# Nanobody designs against a bacterial ClpS domain

The target was a bacterial adaptor protein ClpS core domain-containing protein.

Target sequence: MDADGEKSLILHNDNVNTFQFVIESLIDVCKHTTEQAEQCAYLVHYKGKCDVKQGSFDFLRPMRHELVERGLNATID

Starting nanobody, numbered sequentially along the chain: EVQLVESGGGQVETGGSLRLSCQASGSISDLALVAWFRQRPGKEREFVATIFSATGKITYGSSVKGRFTISRDNAKSTVYLQMNSLKPEDTAVYYCYAEYKRIPSWGQGTQVTVSS

Folding the sequences together gives this model.
Amino acid sequence: MDADGEKSLILHNDNVNTFQFVIESLIDVCKHTTEQAEQCAYLVHYKGKCDVKQGSFDFLRPMRHELVERGLNATID
Amino acid sequence: EVQLVESGGGQVETGGSLRLSCQASGSISDLALVAWFRQRPGKEREFVATIFSATGKITYGSSVKGRFTISRDNAKSTVYLQMNSLKPEDTAVYYCYAEYKRIPSWGQGTQVTVSS
Repeated sequence: MDADGEKSLILHNDNVNTFQFVIESLIDVCKHTTEQAEQCAYLVHYKGKCDVKQGSFDFLRPMRHELVERGLNATID
Repeated sequence: EVQLVESGGGQVETGGSLRLSCQASGSISDLALVAWFRQRPGKEREFVATIFSATGKITYGSSVKGRFTISRDNAKSTVYLQMNSLKPEDTAVYYCYAEYKRIPSWGQGTQVTVSS
């Protein structure tokens, strides 16, 4: 079990999902403000990925699961 | 689904300017976002600029920031891309893009050619 520090939930670009779907998912799942979600949607499209939440593995795991269930490409690093 | 029609493309010399227009069917005030993309020869389609309707946030790709300006005129249902200080690497097909209720729409593209 990882108790040593903060992990990052990373959303990766895909060629399928619209900006609005990503934005709404980040607001719903990661509790972003609209401005945070818009910035992340922009970074995902421009830079290929965005750090969307930080926390312990146990905190992030259900968020990653939900994003993946929605069809988004998310990992914990 | 929104219909998008680009215009304003053409050939221009390095350092010149062009303004692209994108006419949308219906009201663009209902669109969640409007954007421009481009596809340079031999490259994947890349993001140029976006207006997010919810906050009014405008973003630009790093290679065009400071030279290009995206804008919209709701009364004319039109999105613009003002392109200044054009370079040969700006040669591409430029596509208008919009999202309405999570449904993406693309224009047909308009060619911009910047000669040396």

All structures and effects described here were predicted, and none came from binding measurements.

## Design 1: Leu33 to Arg, Phe52 to Leu

The sequence containing Leu33 to Arg and Phe52 to Leu was predicted to bind far more loosely than the start, with no reliable pose. Leu33 in CDR1 and Phe52 in CDR2 had both rested against target Phe19, and Phe52 also reached target Ile23 and Glu38. Adding a charge and removing a ring may each have disturbed this hydrophobic cluster.

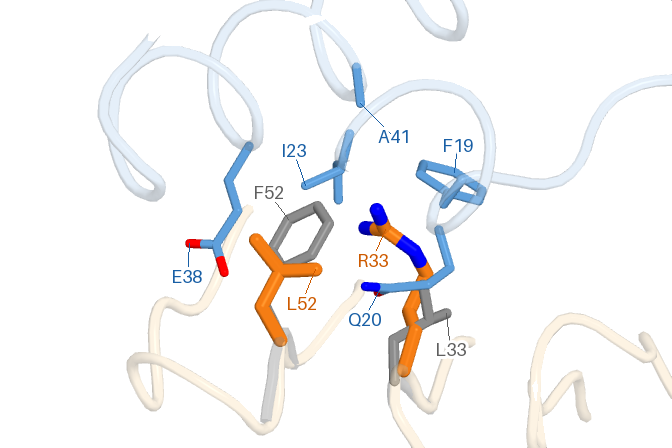
Leu33 to Arg and Phe52 to Leu overlaid on the earlier pose near target Phe19, Ile23 and Glu38, with old side chains gray, new ones orange and target residues blue. In every panel, a dashed line is a polar contact in that particular model; the text counts only contacts that most of the models share.

## Design 2: Tyr97 to Val

Tyr97 to Val sharply weakened predicted binding, leaving the complex uncertain. This CDR3 tyrosine had packed against target Phe19, which a short, branched valine probably could not reach as well.

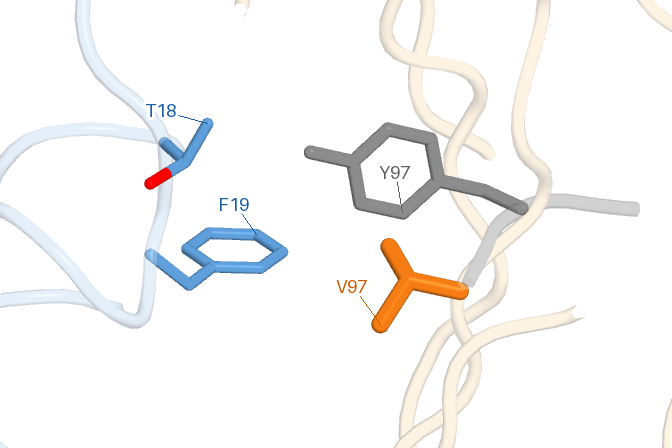
Tyr97 to Val beside target Thr18 and Phe19.

## Design 3: Thr50 to Leu, Arg102 to Val

For Thr50 to Leu with Arg102 to Val, the computed outcome was a binder likely much tighter than the start. Thr50 in CDR2 had made no consistent target contact, whereas leucine joined the packing around target Phe19. In CDR3, position 102 traded a salt bridge to target Glu24 for packing against target Gln20 and Phe21. Nanobody Lys57 stopped packing on target Gln39.

The added nonpolar contact plausibly outweighed the salt bridge, since exposed ion pairs often contribute little, but neither substitution could be credited alone. This design became the current lead.

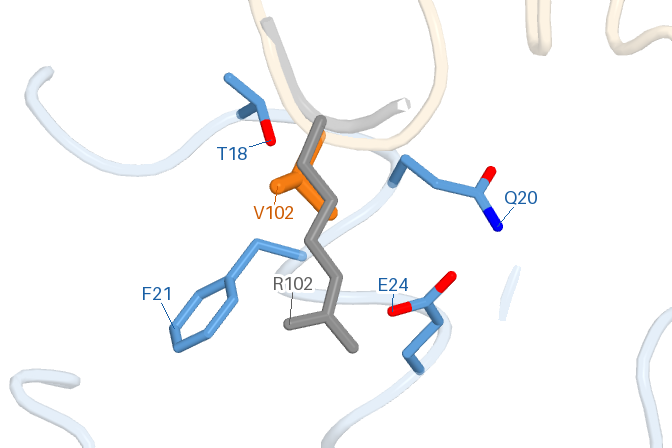
Arg102 to Val among target Thr18, Gln20, Phe21 and Glu24.

## Design 4: Tyr97 to Phe

With Tyr97 to Phe, the nanobody was expected to bind much more loosely than the current lead, and its placement was unresolved. Phenylalanine kept the ring that had met target Phe19 and lacked only the hydroxyl. That group may therefore have mattered, although the contacts showed no target hydrogen bond to explain why.

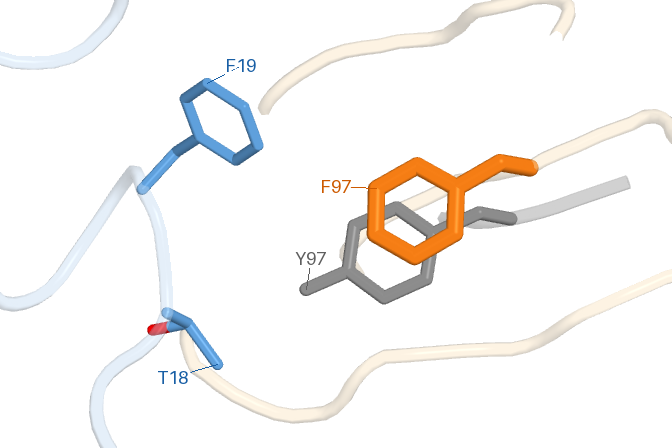
Tyr97 to Phe beside target Thr18 and Phe19.

## Design 5: Phe52 to His, Thr59 to Ile

Phe52 to His with Thr59 to Ile greatly reduced predicted binding and gave no dependable pose. Histidine put a smaller, polar ring where phenylalanine had covered target Phe19 and Ile23. Thr59 in CDR2 had touched target Tyr42, and the effect of isoleucine there could not be separated out.

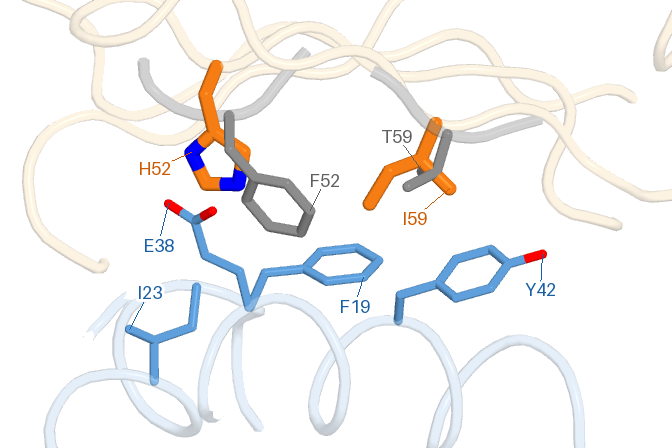
Phe52 to His and Thr59 to Ile overlaid on the earlier pose near target Phe19, Ile23, Glu38 and Tyr42.

## Design 6: Phe52 to Met, Thr55 to Pro

Phe52 to Met with Thr55 to Pro gave a binder likely far looser than the current lead, with no settled position in the model. Methionine was hydrophobic but lacked the flat face that had met target Phe19. Thr55 in CDR2 had contacted target Thr34, Glu35 and Glu38, hydrogen bonding to Glu38. Proline could not donate such a bond and may also have bent the loop.

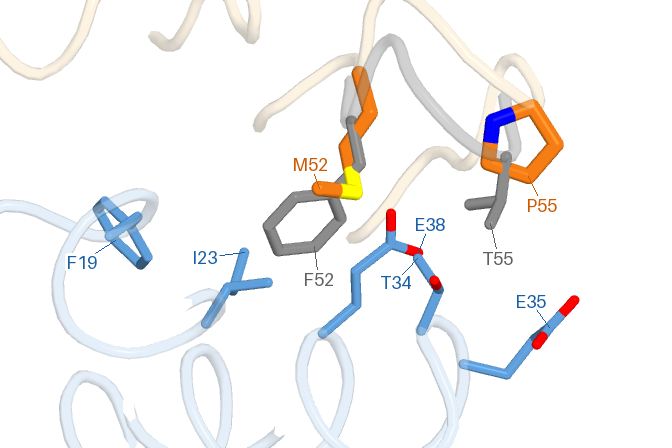
Phe52 to Met and Thr55 to Pro overlaid on the earlier pose near target Phe19, Ile23, Thr34, Glu35 and Glu38.

## Design 7: Ala54 to Ser, Glu99 to Pro

The sequence carrying Ala54 to Ser and Glu99 to Pro was predicted to bind far more loosely and could not be placed reliably. Ala54 in CDR2 had only grazed target Thr34 and Glu38. Glu99 in CDR3 had packed on target Thr18 and Phe19 and hydrogen bonded to the backbone of target Phe19 and Gln20. Proline could not reproduce those bonds, making it the likelier cause.

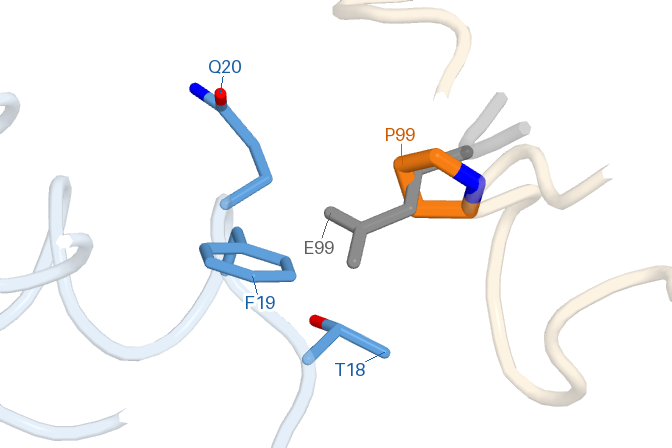
Glu99 to Pro overlaid on the earlier pose near target Thr18, Phe19 and Gln20.

## Design 8: Phe52 to Asp, Tyr97 to Phe

Phe52 to Asp with Tyr97 to Phe severely weakened modelled binding, and no trustworthy pose emerged. Aspartate brought a negative charge to a position that had touched hydrophobic target Phe19 and Ile23 and acidic target Glu38. This looked unfavorable, but Tyr97 to Phe had already caused a large loss alone.

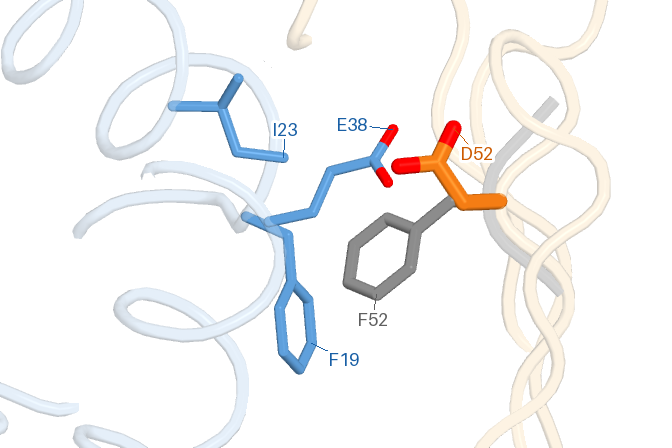
Phe52 to Asp overlaid on the earlier pose near target Phe19, Ile23 and Glu38.

## Design 9: Tyr97 to Arg

For Tyr97 to Arg, the prediction was a binder much looser than the current lead, with an uncertain orientation. Arginine can stack on aromatic rings, but its flexible, charged side chain apparently could not replace tyrosine against target Phe19.

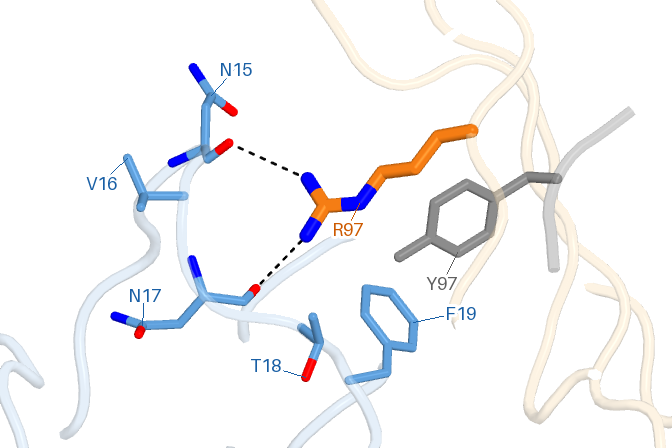
Tyr97 to Arg near target Asn15, Val16, Asn17, Thr18 and Phe19.

## Design 10: Leu50 to Met, Phe52 to Asn

The nanobody containing Leu50 to Met and Phe52 to Asn was expected to bind far more loosely and lacked a credible pose. Both original residues had packed on target Phe19. Methionine preserved hydrophobic character, so the small, polar asparagine seemed the more disruptive substitution.

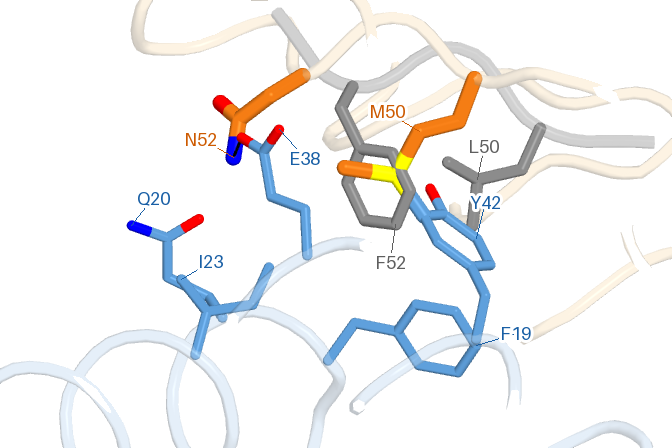
Leu50 to Met and Phe52 to Asn near target Phe19, Ile23, Glu38 and Tyr42.

## Design 11: Phe52 to His, Thr55 to Tyr

Phe52 to His with Thr55 to Tyr strongly impaired predicted binding, leaving the arrangement undefined. Histidine again added polarity beside target Phe19. Tyrosine kept a hydroxyl, but probably held it too far out to preserve threonine's hydrogen bond to target Glu38.

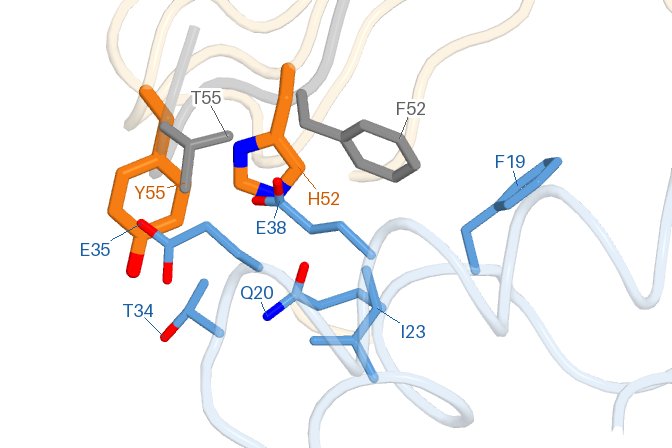
Phe52 to His and Thr55 to Tyr overlaid on the earlier pose near target Phe19, Ile23, Thr34, Glu35 and Glu38.

## Design 12: Thr59 to Phe

Thr59 to Phe yielded a binder predicted to be tighter than the current lead. Threonine had packed only on target Tyr42, while phenylalanine spanned target Gln39 and Tyr42. Nanobody Lys57 lost its hydrogen bond to target Gln39, but the broader nonpolar contact along this helix apparently more than compensated. The substitution was carried forward into the current lead.

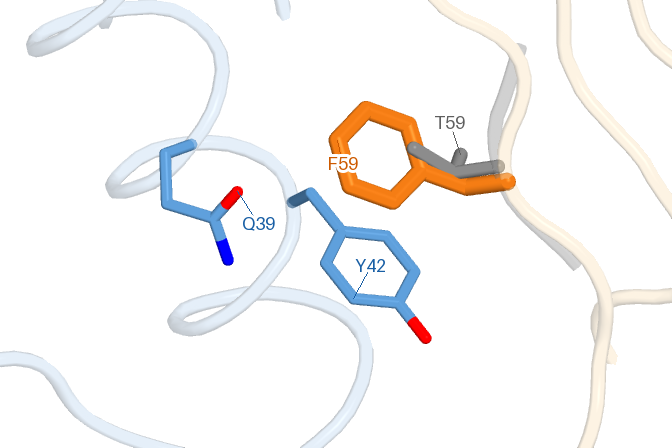
Thr59 to Phe beside target Gln39 and Tyr42.

## Design 13: Leu33 to Val, Ser53 to Asn

The sequence containing Leu33 to Val and Ser53 to Asn was predicted to bind more tightly than the current lead. Valine kept the packing on target Phe19, and neither residue at CDR2 position 53 made lasting target contact. Elsewhere, nanobody Val102 gained a backbone hydrogen bond to target Thr18. A small shift in seating may have helped, though the contacts did not show which substitution was responsible. Both were kept, making this the current lead.

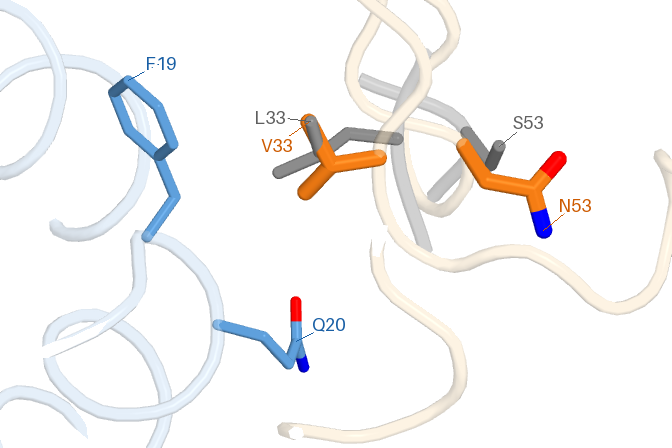
Leu33 to Val and Ser53 to Asn with target Phe19 and Gln20.

## Design 14: Glu99 to Leu

Glu99 to Leu sharply weakened computed binding and left no reliable pose. Leucine offered nonpolar bulk but could not hydrogen bond to the backbone of target Phe19 and Gln20. Backbone NH groups at the start of a helix are good partners for a carboxylate, which could explain both this loss and the earlier one involving proline.

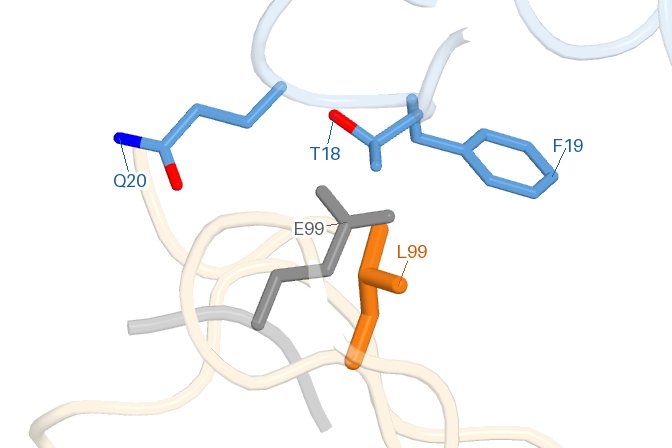
Glu99 to Leu beside target Thr18, Phe19 and Gln20.

## Design 15: Leu50 to Asn, Tyr97 to Ser

For Leu50 to Asn with Tyr97 to Ser, the modelled outcome was a binder far looser than the current lead, with no clear placement. Both substitutions replaced packing partners of target Phe19 with small polar residues, probably leaving its ring poorly covered.

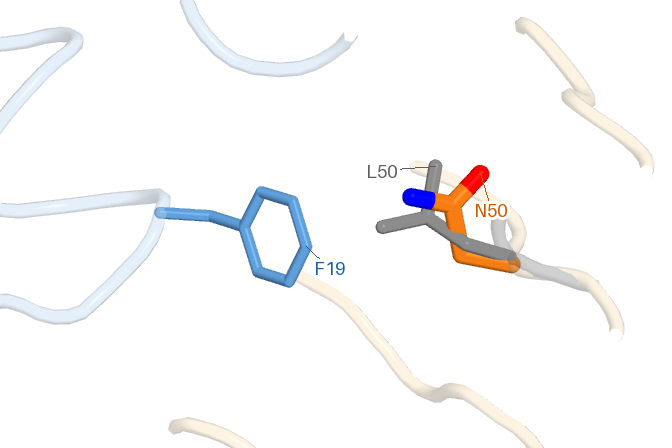
Leu50 to Asn overlaid on the earlier pose near target Phe19.

## Design 16: Phe59 to Tyr, Tyr97 to Trp

The nanobody carrying Phe59 to Tyr and Tyr97 to Trp was predicted to bind much more loosely. Tyr59 still met target Gln39 and Tyr42, Trp97 still met target Phe19, and nanobody Phe52 gained contact with target Tyr42.

However, framework contacts present in the current lead disappeared: Phe37 left target His45, and Tyr60 and Ser62 lost backbone hydrogen bonds to target Tyr42 and Tyr46, respectively. The larger side chains may have tilted the nanobody away from this helix.

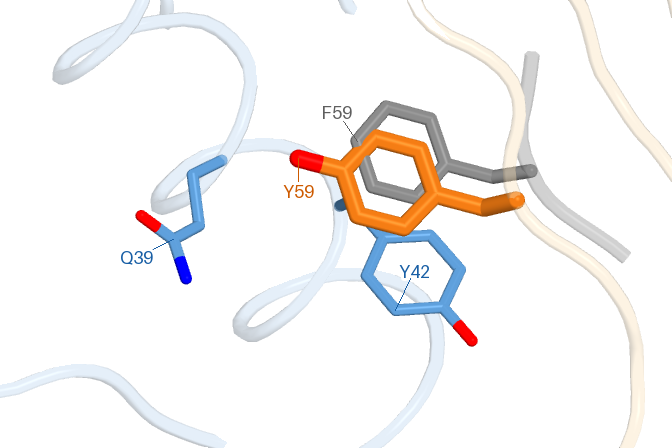
Phe59 to Tyr beside target Gln39 and Tyr42.

## Design 17: Phe59 to His, Pro104 to Phe

Phe59 to His with Pro104 to Phe greatly weakened predicted binding. Histidine retained target Tyr42 but no longer packed on target Gln39, while nanobody Phe52 picked up target Tyr42. Phe104 in CDR3 touched target Thr18 as proline had, but nanobody Val102 lost its backbone hydrogen bond to that residue. Reduced coverage at 59 and a less constrained CDR3 could both have contributed.

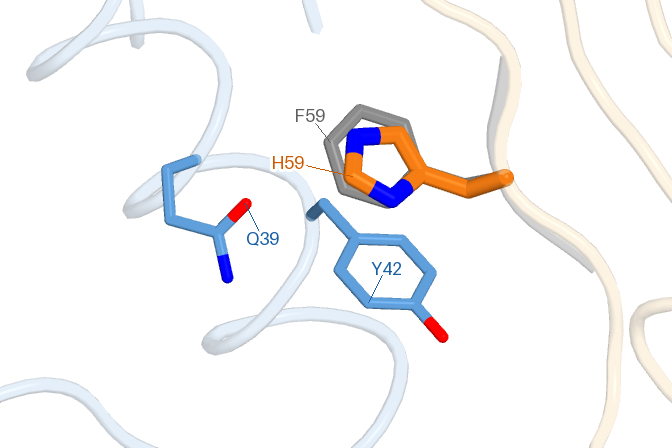
Phe59 to His beside target Gln39 and Tyr42.

## Design 18: Ala32 to Gly, Phe52 to His

Ala32 to Gly with Phe52 to His produced a binder likely far looser than the current lead, with no convincing computed pose. Glycine removed the CDR1 methyl group that had touched target Gln20. Histidine at 52 had now accompanied large losses with different partner substitutions, suggesting that it suited the surface around target Phe19 poorly.

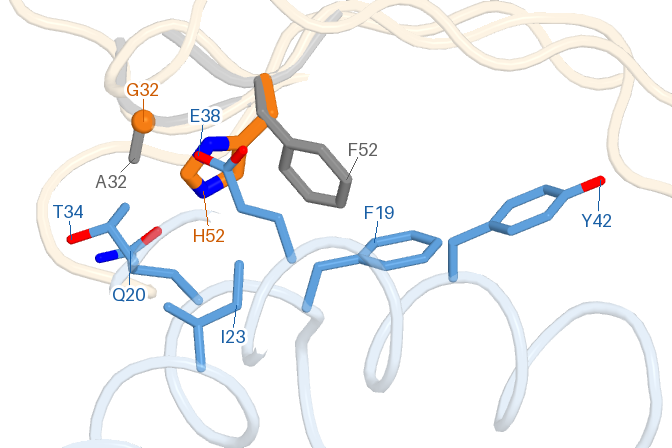
Ala32 to Gly and Phe52 to His overlaid on the earlier pose near target Phe19, Gln20, Ile23 and Glu38.

## Design 19: Tyr97 to Phe, Pro104 to Glu

The sequence containing Tyr97 to Phe and Pro104 to Glu was expected to bind far more loosely. The new residues still packed on target Phe19 and Thr18, respectively, and nanobody Phe52 gained target Tyr42. Yet nanobody Phe37 lost target His45, and nanobody Val102 lost both its packing on target Gln20 and its backbone hydrogen bond to target Thr18. That bond had vanished in both designs replacing Pro104, hinting that proline shaped the loop, although Tyr97 to Phe could itself have explained the decline.

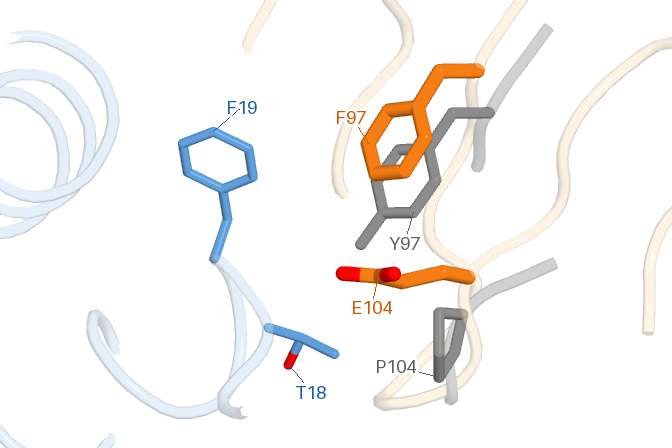
Tyr97 to Phe and Pro104 to Glu beside target Thr18 and Phe19.

## The final nanobody

Design 13 was the best overall, carrying Leu33 to Val, Thr50 to Leu, Ser53 to Asn, Thr59 to Phe and Arg102 to Val. Its interface was confidently modelled, and it was predicted to bind far more tightly than the start.

Final sequence: EVQLVESGGGQVETGGSLRLSCQASGSISDLAVVAWFRQRPGKEREFVALIFNATGKIFYGSSVKGRFTISRDNAKSTVYLQMNSLKPEDTAVYYCYAEYKVIPSWGQGTQVTVSS

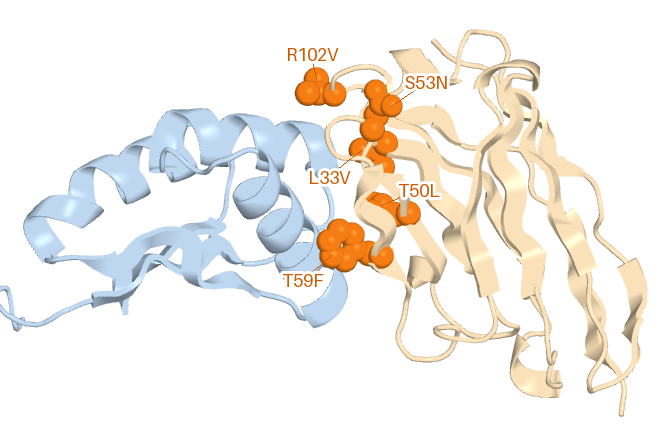
The final complex, with the target pale blue, the nanobody pale orange and side chains differing from the start as orange spheres.

## What the predictions favored

The predictions favored enclosing target Phe19 with aliphatic side chains at nanobody positions 33 and 50, phenylalanine at 52 and tyrosine at 97. Even phenylalanine did not replace Tyr97. Every design altering Phe52 also fared far worse, although it was never changed alone.

The favored polar anchors were nanobody Glu99 against the backbone of target Phe19 and Gln20 and, less certainly, Thr55 against target Glu38. Nearby, the best model placed Val102 on target Gln20 and Phe21 and Pro104 on target Thr18. Phenylalanine at 59 suited target Gln39 and Tyr42, while framework Phe37, Phe47, Tyr60 and Ser62 held the stretch bearing target Tyr42, His45 and Tyr46.

The models argued against charged or small polar side chains in the packing around target Phe19, against removing the carboxylate at 99, and against extra bulk that cost framework contacts. The salt bridge to target Glu24 and the hydrogen bond to target Gln39 appeared expendable when nonpolar packing grew in their place.